A nanobody against an antirepressor C-terminal domain-containing protein

The site on this target, an antirepressor C-terminal domain-containing protein, posed a problem of mixed chemistry. A bulky tryptophan sat among basic side chains in a helix, next to a loop bearing an aspartate and strands bearing small side chains and a histidine. A binder had to cover nonpolar surface while still providing partners for charges and backbone groups. All structures and outcomes here were computed, and no affinity was measured.

Target sequence: MIPEYITLAEAAKTLNLGPRKMIRTLKSRGILDNQRLPSWRYTKRGLFKVETKSFHHPVRGLQHSAKTLVSPAGLEFLRKEFAEQIDIQEAS

Starting nanobody, numbered sequentially along the chain: QVQLQESGGGLVQPGGSLRLSCIASGRTSIIKEMGWFRQVPGKERTFVSGIDWRLGDAYYVNSVKGRFTISRDRAKNTVYLQMNSLKPEDTAVYYCAALDSYIGIEYWGQGTQVTVSS

Computed backbone of the complex, before any changes:
């Protein structure tokens, strides 16, 4: 069975969190860097995955892009990380 | 492009110590983290320890905590792994690795053998 990976924005929506605020908080806690990429501390636990793509730019040549994806275990990690905020929203 | 060169492996008795070194060269300004992985024949390479290049925060798998210490010297583009209280189960090829800050590409050294036997 292949784990279902979702984007950071999709993870935020699933947890009923603002995606920009969630990403800002993850950066401030050192879970993501300024490029929104996770460290080995989290990827080698299977919580996040970095998806890379390559493309050719007519002027700049070969270019790359990357984005962070969230595994089911990563989603549960995020749920625990933000549990206080989630509980408050559900009570209102 | 980043090139990595390990050194310091060898044969040691149980309870002994070794210090591994890894020098990075090439486009080293893109390094976000460096670390060590190890591989036993017939098994996949596994993470051992890592260190954030700028802040120096170190991470370890549980089986090596308290025995292994990772450190770095940013001026020399070098990462070290001090391995104390070595056990036969630490026997493996140890690989230096670097994680780039651009798109998360992993760069690998050629490996150095560590053998712990009586």
């Amino acid at each position: 069975m292949i784990p279902e990976y979702i984007t950071l924005a999709e993870a935020a929506k699933t947890l009923n969190l603002g995606p920009r605020k969630m990403i800002r908080t993850l950066k401030s806690r050192g879970i993501l860097d300024n490029q929104r990429l996770p460290s080995w501390r989290y990827t080698k636990r299977g919580l996040f995955k970095v998806e890379t793509k390559s493309f050719h730019h007519p002027v700049r040549g070969l270019q790359h892009s990357a984005k962070t994806l969230v595994s089911p275990a990563g989603l549960e990690f995020l749920r625990k990380e933000f549990a206080e905020q989630i509980d408050i929203q559900e009570a209102s | 492009q980043v090139q990595l060169q390990e050194s310091g492996g060898g044969l040691v008795q149980p309870g002994g110590s070794l210090r591994l070194s890894c020098i990075a060269s090439g486009r080293t300004s893109i390094i976000k983290e460096m670390g060590w992985f190890r591989q036993v024949p017939g098994k996949e390479r596994t993470f051992v320890s890592g260190i954030d290049w700028r802040l120096g925060d170190a991470y370890y798998v549980n089986s090596v905590k308290g025995r292994f210490t990772i450190s770095r010297d940013r001026a020399k583009n070098t990462v070290y792994l001090q391995m104390n209280s070595l056990k036969p189960e630490d026997t493996a090829v140890y690989y230096c690795a670097a994680l780039d800050s651009y798109i998360g590409i992993e760069y690998w050294g050629q490996g150095t053998q560590v053998t712990v036997s009586s």

In the starting model, binder residues E33, F37, F47, A97, L99 and E106 surrounded target W40, and E106 also formed a salt bridge with target K44. Binder K32 met the target's loop, binder Y59 lay against target R41, and CDR3 reached the strands. Each trial was made on the baseline, the best design up to that point.

Trial 1. The substitution was A to Y at position 98 in CDR3, where alanine only grazed target W40. The variant was predicted to engage the target about as tightly as the baseline, which stayed in place. Tyrosine also just grazed W40, and binder K32 lost its hydrogen bond to the backbone of target P38. The larger ring apparently added little useful contact.

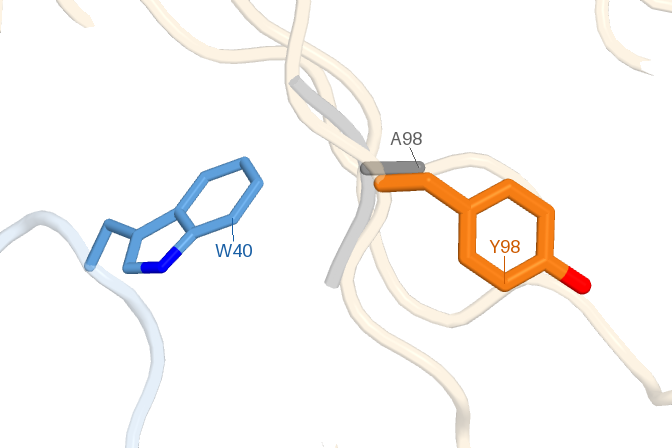
A to Y at position 98 is shown near target W40, with the old side chain gray, the new one orange and the target blue. These views use one predicted model apiece and draw its polar contacts as dashes; the discussion ignores those that don't recur across predictions.

Trial 2. This trial combined E to W at position 33 in CDR1 with I to T at position 103 in CDR3. The glutamate had rested against target S39 and W40 and hydrogen-bonded to the W40 backbone, while the isoleucine had touched target H64, S65 and A66. For predicted binding, the pair was a large step backward and was dropped. The variant could not be placed reliably on the target. Losing the glutamate's hydrogen bond was a plausible cause, but the two effects could not be separated here.

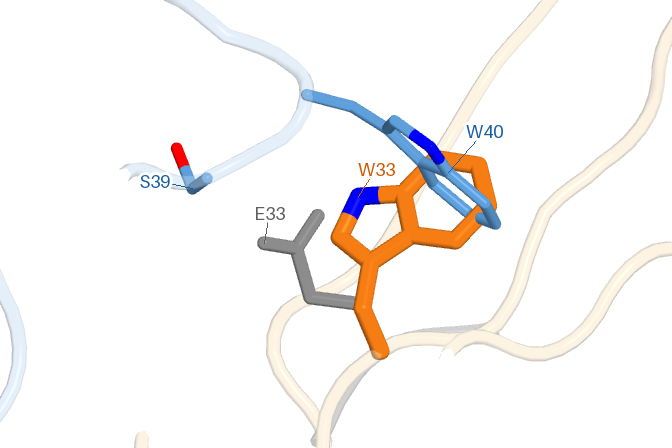
E to W at position 33 is shown by target S39 and W40, with the variant laid onto the earlier pose.

Trial 3. The substitutions were Y to V at position 59 in CDR2 and I to L at position 103. The tyrosine had lain against target R41, and the isoleucine against target H64, S65 and A66. The variant was predicted to bind less strongly than the baseline and was set aside. Its position on the target was uncertain. Valine could not offer arginine the flat face of an aromatic ring, though the altered branching at 103 may also have mattered.

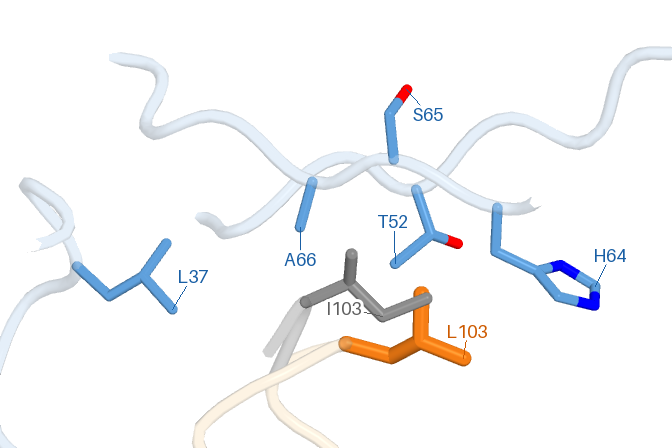
I to L at position 103 is shown among target L37, T52, H64, S65 and A66.

Trial 4. Two CDR3 residues without consistent target contacts were changed, D to E at position 100 and I to L at position 105. The variant was expected to engage the target about as tightly as the baseline and was not adopted. Neither new side chain settled against the target, and both preserved the chemistry of the old ones, which probably explained the unchanged result.

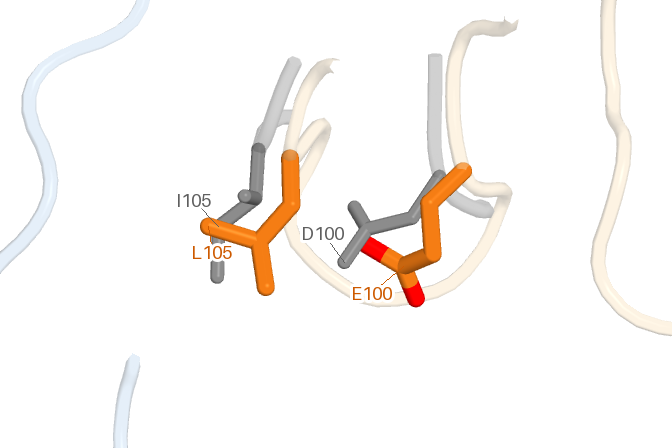
D to E at position 100 and I to L at position 105 are shown with no target residue close enough to draw.

Trial 5. This trial changed K to Q at position 32 and G to D at position 35, both in CDR1. The lysine had formed a salt bridge with target D33, touched S39 and hydrogen-bonded to the backbone of L37 and P38. The glycine had only brushed target W40. In computed binding, the pair was a step backward and was discarded. No dependable arrangement of the complex emerged. Glutamine could not form the salt bridge, and aspartate may have put a charge into a tight space, so either could have been responsible.

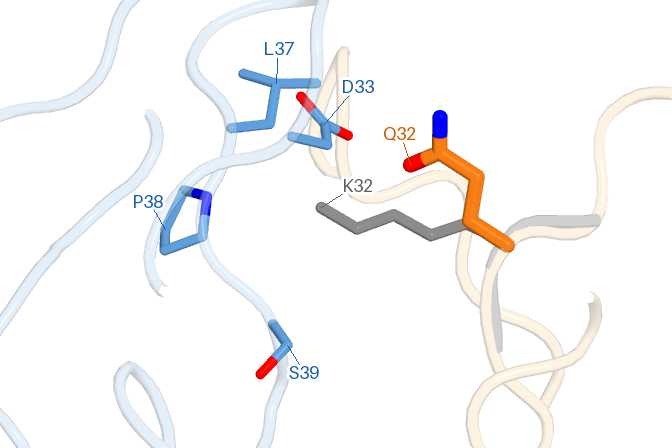
K to Q at position 32 is shown by target D33, L37, P38 and S39, with the variant laid onto the earlier pose.

Trial 6. The substitutions were D to I at position 100 and I to L at position 105, where neither old residue had held a lasting target contact. The variant was predicted to bind more strongly and became the baseline. Binder L105 now rested on target T52 and H64. Binder I103 gained a backbone hydrogen bond to T52 while leaving S65 and A66, and binder K32 lost its bond to the target P38 backbone. I100 stayed off the target, yet it was the only difference from trial 4, so it may have helped indirectly by changing how CDR3 lay.

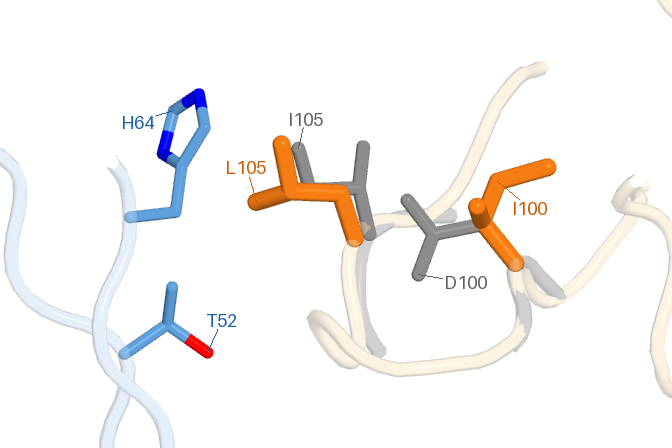
I to L at position 105 and D to I at position 100 are shown with target T52 and H64.

Trial 7. The substitution was Y to Q at position 59, whose ring in this baseline lay against both target W40 and R41. The variant was predicted to engage the target far less tightly and was dropped. It had no trustworthy bound model. This single change isolated the tyrosine's importance, probably as a broad surface against the indole and the arginine that a flexible amide could not replace.

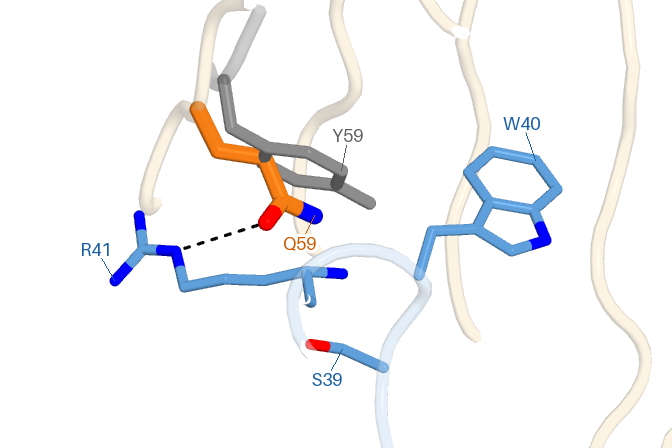
Y to Q at position 59 is shown beside target S39, W40 and R41.

Trial 8. This trial paired M to H at position 34 in CDR1 with Y to E at position 59. The methionine had made marginal contact with target W40, and the tyrosine had covered W40 and R41. In modelled binding, this was a large step backward, and the baseline stood. The complex again could not be modelled with confidence. An acid near R41 might have seemed complementary, but all three replacements of Y59 had removed the ring and accompanied a predicted loss. Histidine may also have disturbed the nanobody's core.

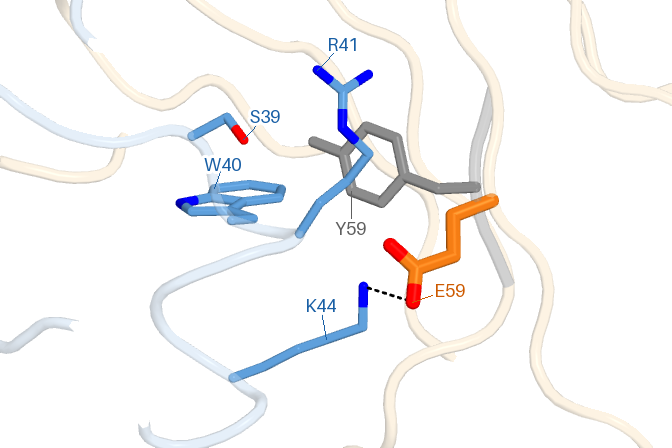
Y to E at position 59 is shown near target S39, W40, R41 and K44.

Trial 9. A to Y at position 98 was tried on the current baseline, where alanine still only skimmed target W40. The variant was predicted to bind more strongly and was carried forward. Tyrosine scarcely reached W40 either, so the contacts did not explain the gain. Since the same substitution had been neutral in trial 1, its effect seemed to depend on the residues at 100 and 105.

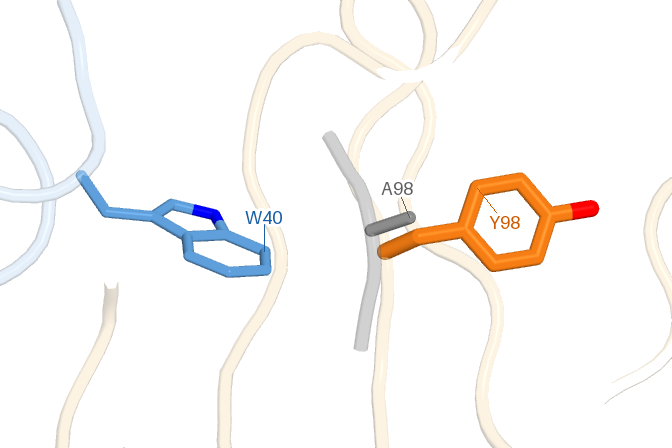
A to Y at position 98 is shown with target W40.

Trial 10. The substitutions were L to E at position 99 and Y to F at position 102, both in CDR3. The leucine had lain against target W40 and the tyrosine against target Q35. The variant was expected to engage the target less tightly than the baseline and was not kept. E99 touched W40 and hydrogen-bonded to it, F102 retained the Q35 contact, and binder K32 gained contact with target D33 and a bond to the P38 backbone. The cost of shielding a carboxylate from water may have outweighed these additions, although the missing hydroxyl at 102 could have contributed.

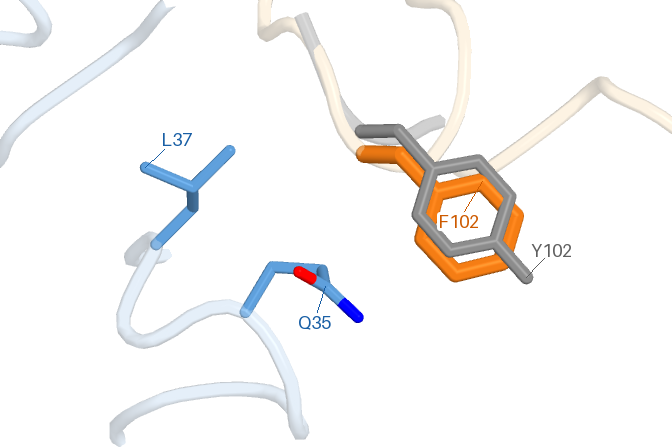
Y to F at position 102 is shown by target Q35 and L37.

Trial 11. This trial changed I to E at position 100, which had no regular target contact, and Y to R at position 102, which had touched target Q35. For predicted binding, the pair was neither a gain nor a loss, and the baseline was retained. E100 remained clear of the target, and R102 only brushed Q35 and L37. Binder K32 gained contact with target D33 and bonds to the L37 and P38 backbone, while binder I103 lost its backbone bond to target T52. These changes may have offset each other.

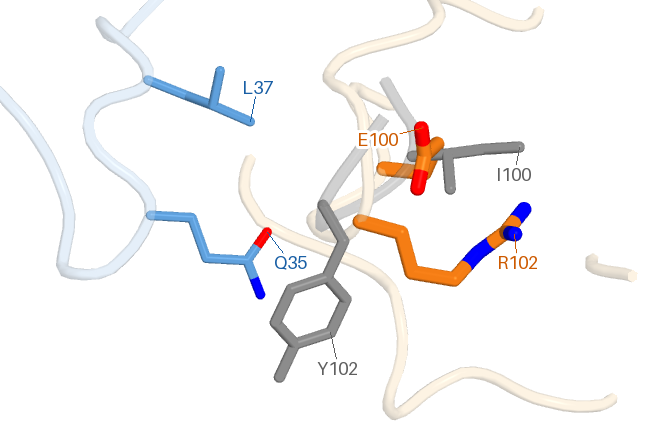
Y to R at position 102 and I to E at position 100 are shown with target Q35 and L37.

Trial 12. The substitutions were I to E at position 100 and I to S at position 103. The first isoleucine had no stable target contact, while the second touched target H64 and made a backbone hydrogen bond to T52. The variant was predicted to bind far more strongly and became the baseline. S103 preserved both interactions and E100 added none, so the contacts left the size of the gain unexplained. A smaller side chain may have let CDR3 sit more comfortably against the strands, but neither substitution was tested alone.

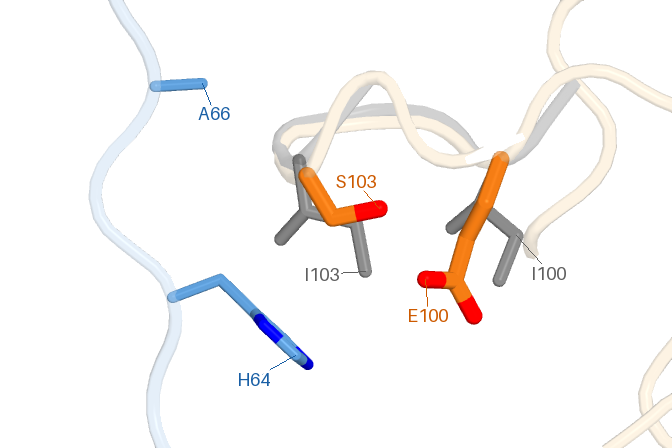
I to S at position 103 and I to E at position 100 are shown with target H64 and A66.

Trial 13. This trial combined Y to Q at position 102 with L to N at position 105. The tyrosine had rested on target Q35, and the leucine on target T52 and H64. The variant was predicted to engage the target far less tightly and was discarded. Q102 still met Q35, but N105 hardly reached T52 or H64. Binder A97 gained contact with target W40, while binder A58 lost a backbone hydrogen bond to target R41. Reduced nonpolar coverage of the strands was a likely cause, with the change at 102 possibly sharing the cost.

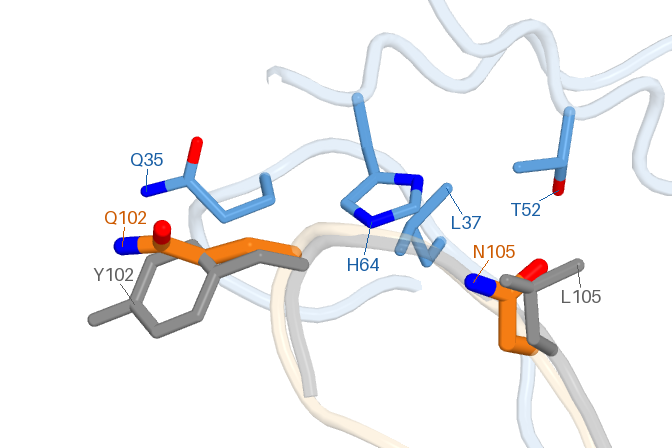
Y to Q at position 102 and L to N at position 105 are shown with target Q35, L37, T52 and H64.

Trial 14. The substitutions were S to I at position 103 and G to N at position 104. The serine had touched target H64 and bonded through its backbone to T52, and the glycine had grazed target L37, V50 and T52. In computed binding, the pair was a step backward and was dropped. I103 touched H64 and A66, N104 met L37 and V50 and bonded to the P38 backbone, and binder K32 gained interactions with target D33 and L37. However, both the backbone bond and binder L105's contact with T52 disappeared, suggesting that the added bulk had displaced CDR3.

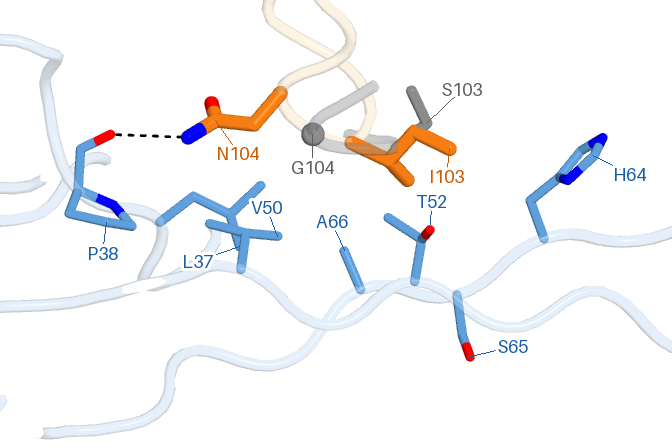
S to I at position 103 and G to N at position 104 are shown among target L37, P38, V50, T52, H64 and A66.

Trial 15. This trial changed Y to N at position 102, which had lain against target Q35, and L to S at position 105, which had covered target T52 and H64. The variant was predicted to bind far less strongly, leaving the baseline unchanged. N102 hydrogen-bonded to Q35, S105 only skimmed T52, and binder A58 again lost its backbone bond to target R41. As in trial 13, polar side chains seemed poor substitutes for the ring and the leucine together.

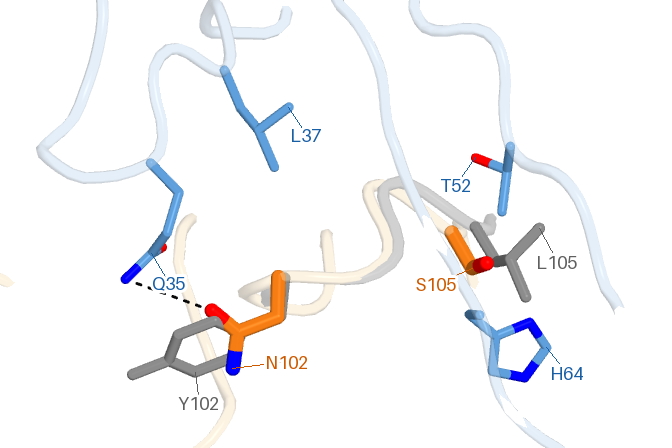
Y to N at position 102 and L to S at position 105 are shown with target Q35, L37, T52 and H64.

Trial 16. The substitution was S to E at position 103, where serine had contacted target H64 and made the backbone bond to T52. The variant was expected to engage the target far less tightly and was not kept. E103 touched H64 and hydrogen-bonded to its backbone, but the binder shifted and the T52 bond was gone. Binder A58 also lost its bond to target R41, and binder Y102 left target Q35. A long, charged side chain apparently could not fit here without unsettling the wider interface.

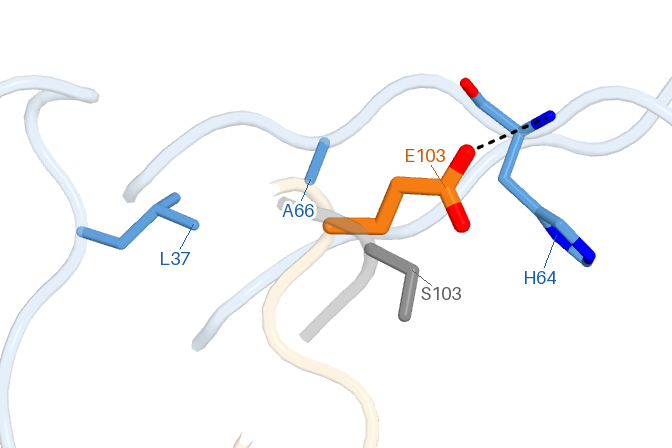
S to E at position 103 is shown near target L37, H64 and A66.

Trial 17. E to W at position 33 was made alone, replacing the glutamate that touched target S39 and W40 and bonded to the W40 backbone. For predicted binding, it was a large step backward and was discarded. The variant found no convincing position on the target. Tryptophan could not accept that hydrogen bond and was probably too bulky. This substitution might therefore have accounted for trial 2 without any harm from threonine at 103.

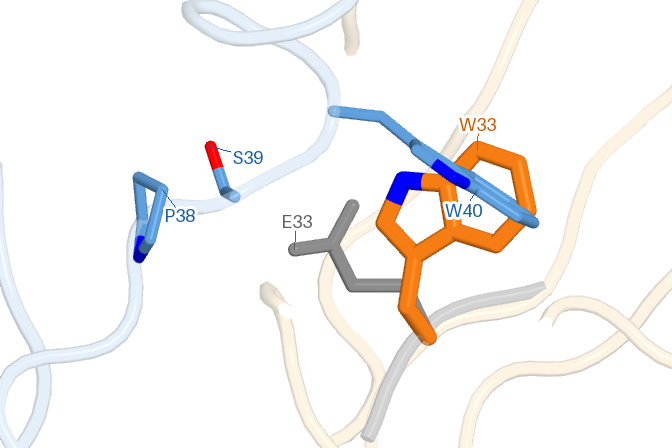
E to W at position 33 is shown by target P38, S39 and W40, with the variant laid onto the earlier pose.

Trial 18. The substitution was G to Q at position 35, where glycine had only slight contact with target W40. The variant was predicted to bind far less strongly than the baseline and was dropped. Its bound arrangement was unresolved. Together with the aspartate in trial 5, this suggested that glycine served by leaving room for the target's indole.

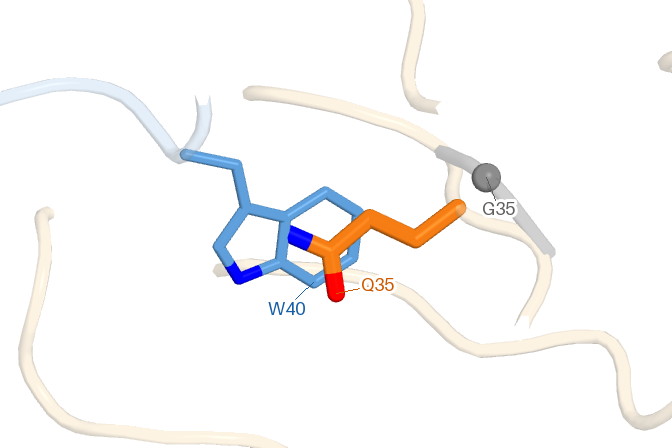
G to Q at position 35 is shown beside target W40, with the variant laid onto the earlier pose.

Trial 19. The substitutions were S to I at position 103 and L to K at position 105. Both old residues had contacted target H64, with serine bonding through its backbone to T52 and leucine resting on it. The variant was predicted to engage the target less tightly and was not adopted. I103 spread over T52, H64, S65 and A66 but lacked the backbone bond, K105 made no lasting contact, and binder Y102 left target Q35. The isoleucine's wider reach apparently did not compensate for these losses.

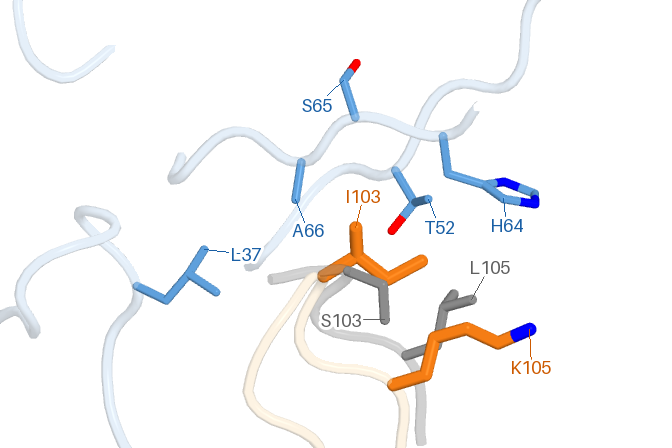
S to I at position 103 and L to K at position 105 are shown with target L37, T52, H64, S65 and A66.

The best design overall came from trial 12. Relative to the start, it carried A to Y at position 98, D to E at position 100, I to S at position 103 and I to L at position 105. It was predicted to bind far more strongly than the starting nanobody, with a confidently modelled interface.

Final sequence: QVQLQESGGGLVQPGGSLRLSCIASGRTSIIKEMGWFRQVPGKERTFVSGIDWRLGDAYYVNSVKGRFTISRDRAKNTVYLQMNSLKPEDTAVYYCAYLESYSGLEYWGQGTQVTVSS

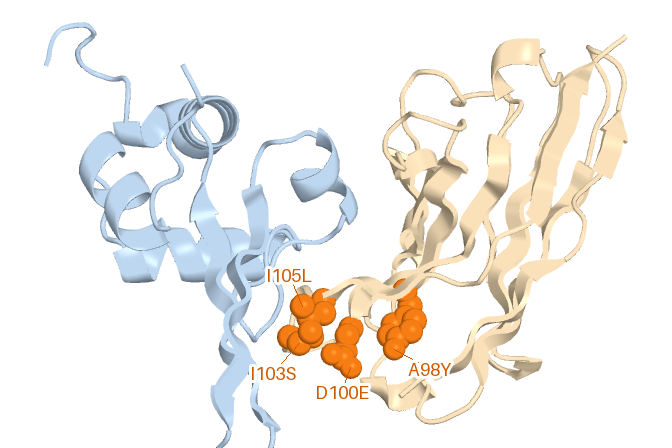
The final complex is shown with the target pale blue, the binder pale orange and the side chains that differ from the start as orange spheres.

The predictions favored a binder that enclosed target W40 with aromatic and nonpolar side chains at 37, 47, 59 and 99, with glycine at 35 leaving room. Polar partners lined this pocket: binder E33 met the W40 backbone, E106 met W40 and target K44, the A58 backbone met target R41, and K32 paired with target D33. Single substitutions gave the clearest support for keeping E33, G35 and Y59, whereas F37, F47 and E106 were never varied.

At the strands, the predictions favored a small serine at binder position 103 with its backbone bonded to target T52, glycine at 104, and leucine at 105 over target T52 and H64, though most of this evidence came from paired substitutions. Binder Y102 met target Q35, and the effects of positions 98 and 100 appeared indirect and dependent on the rest of CDR3. The changes to avoid were bulk at 33 or 35, loss of the ring at 59 and glutamate at 103, and probably also charge at 99 and polar side chains at 105. A new hydrogen bond did not by itself signal better predicted binding, especially when established contacts were lost in making it.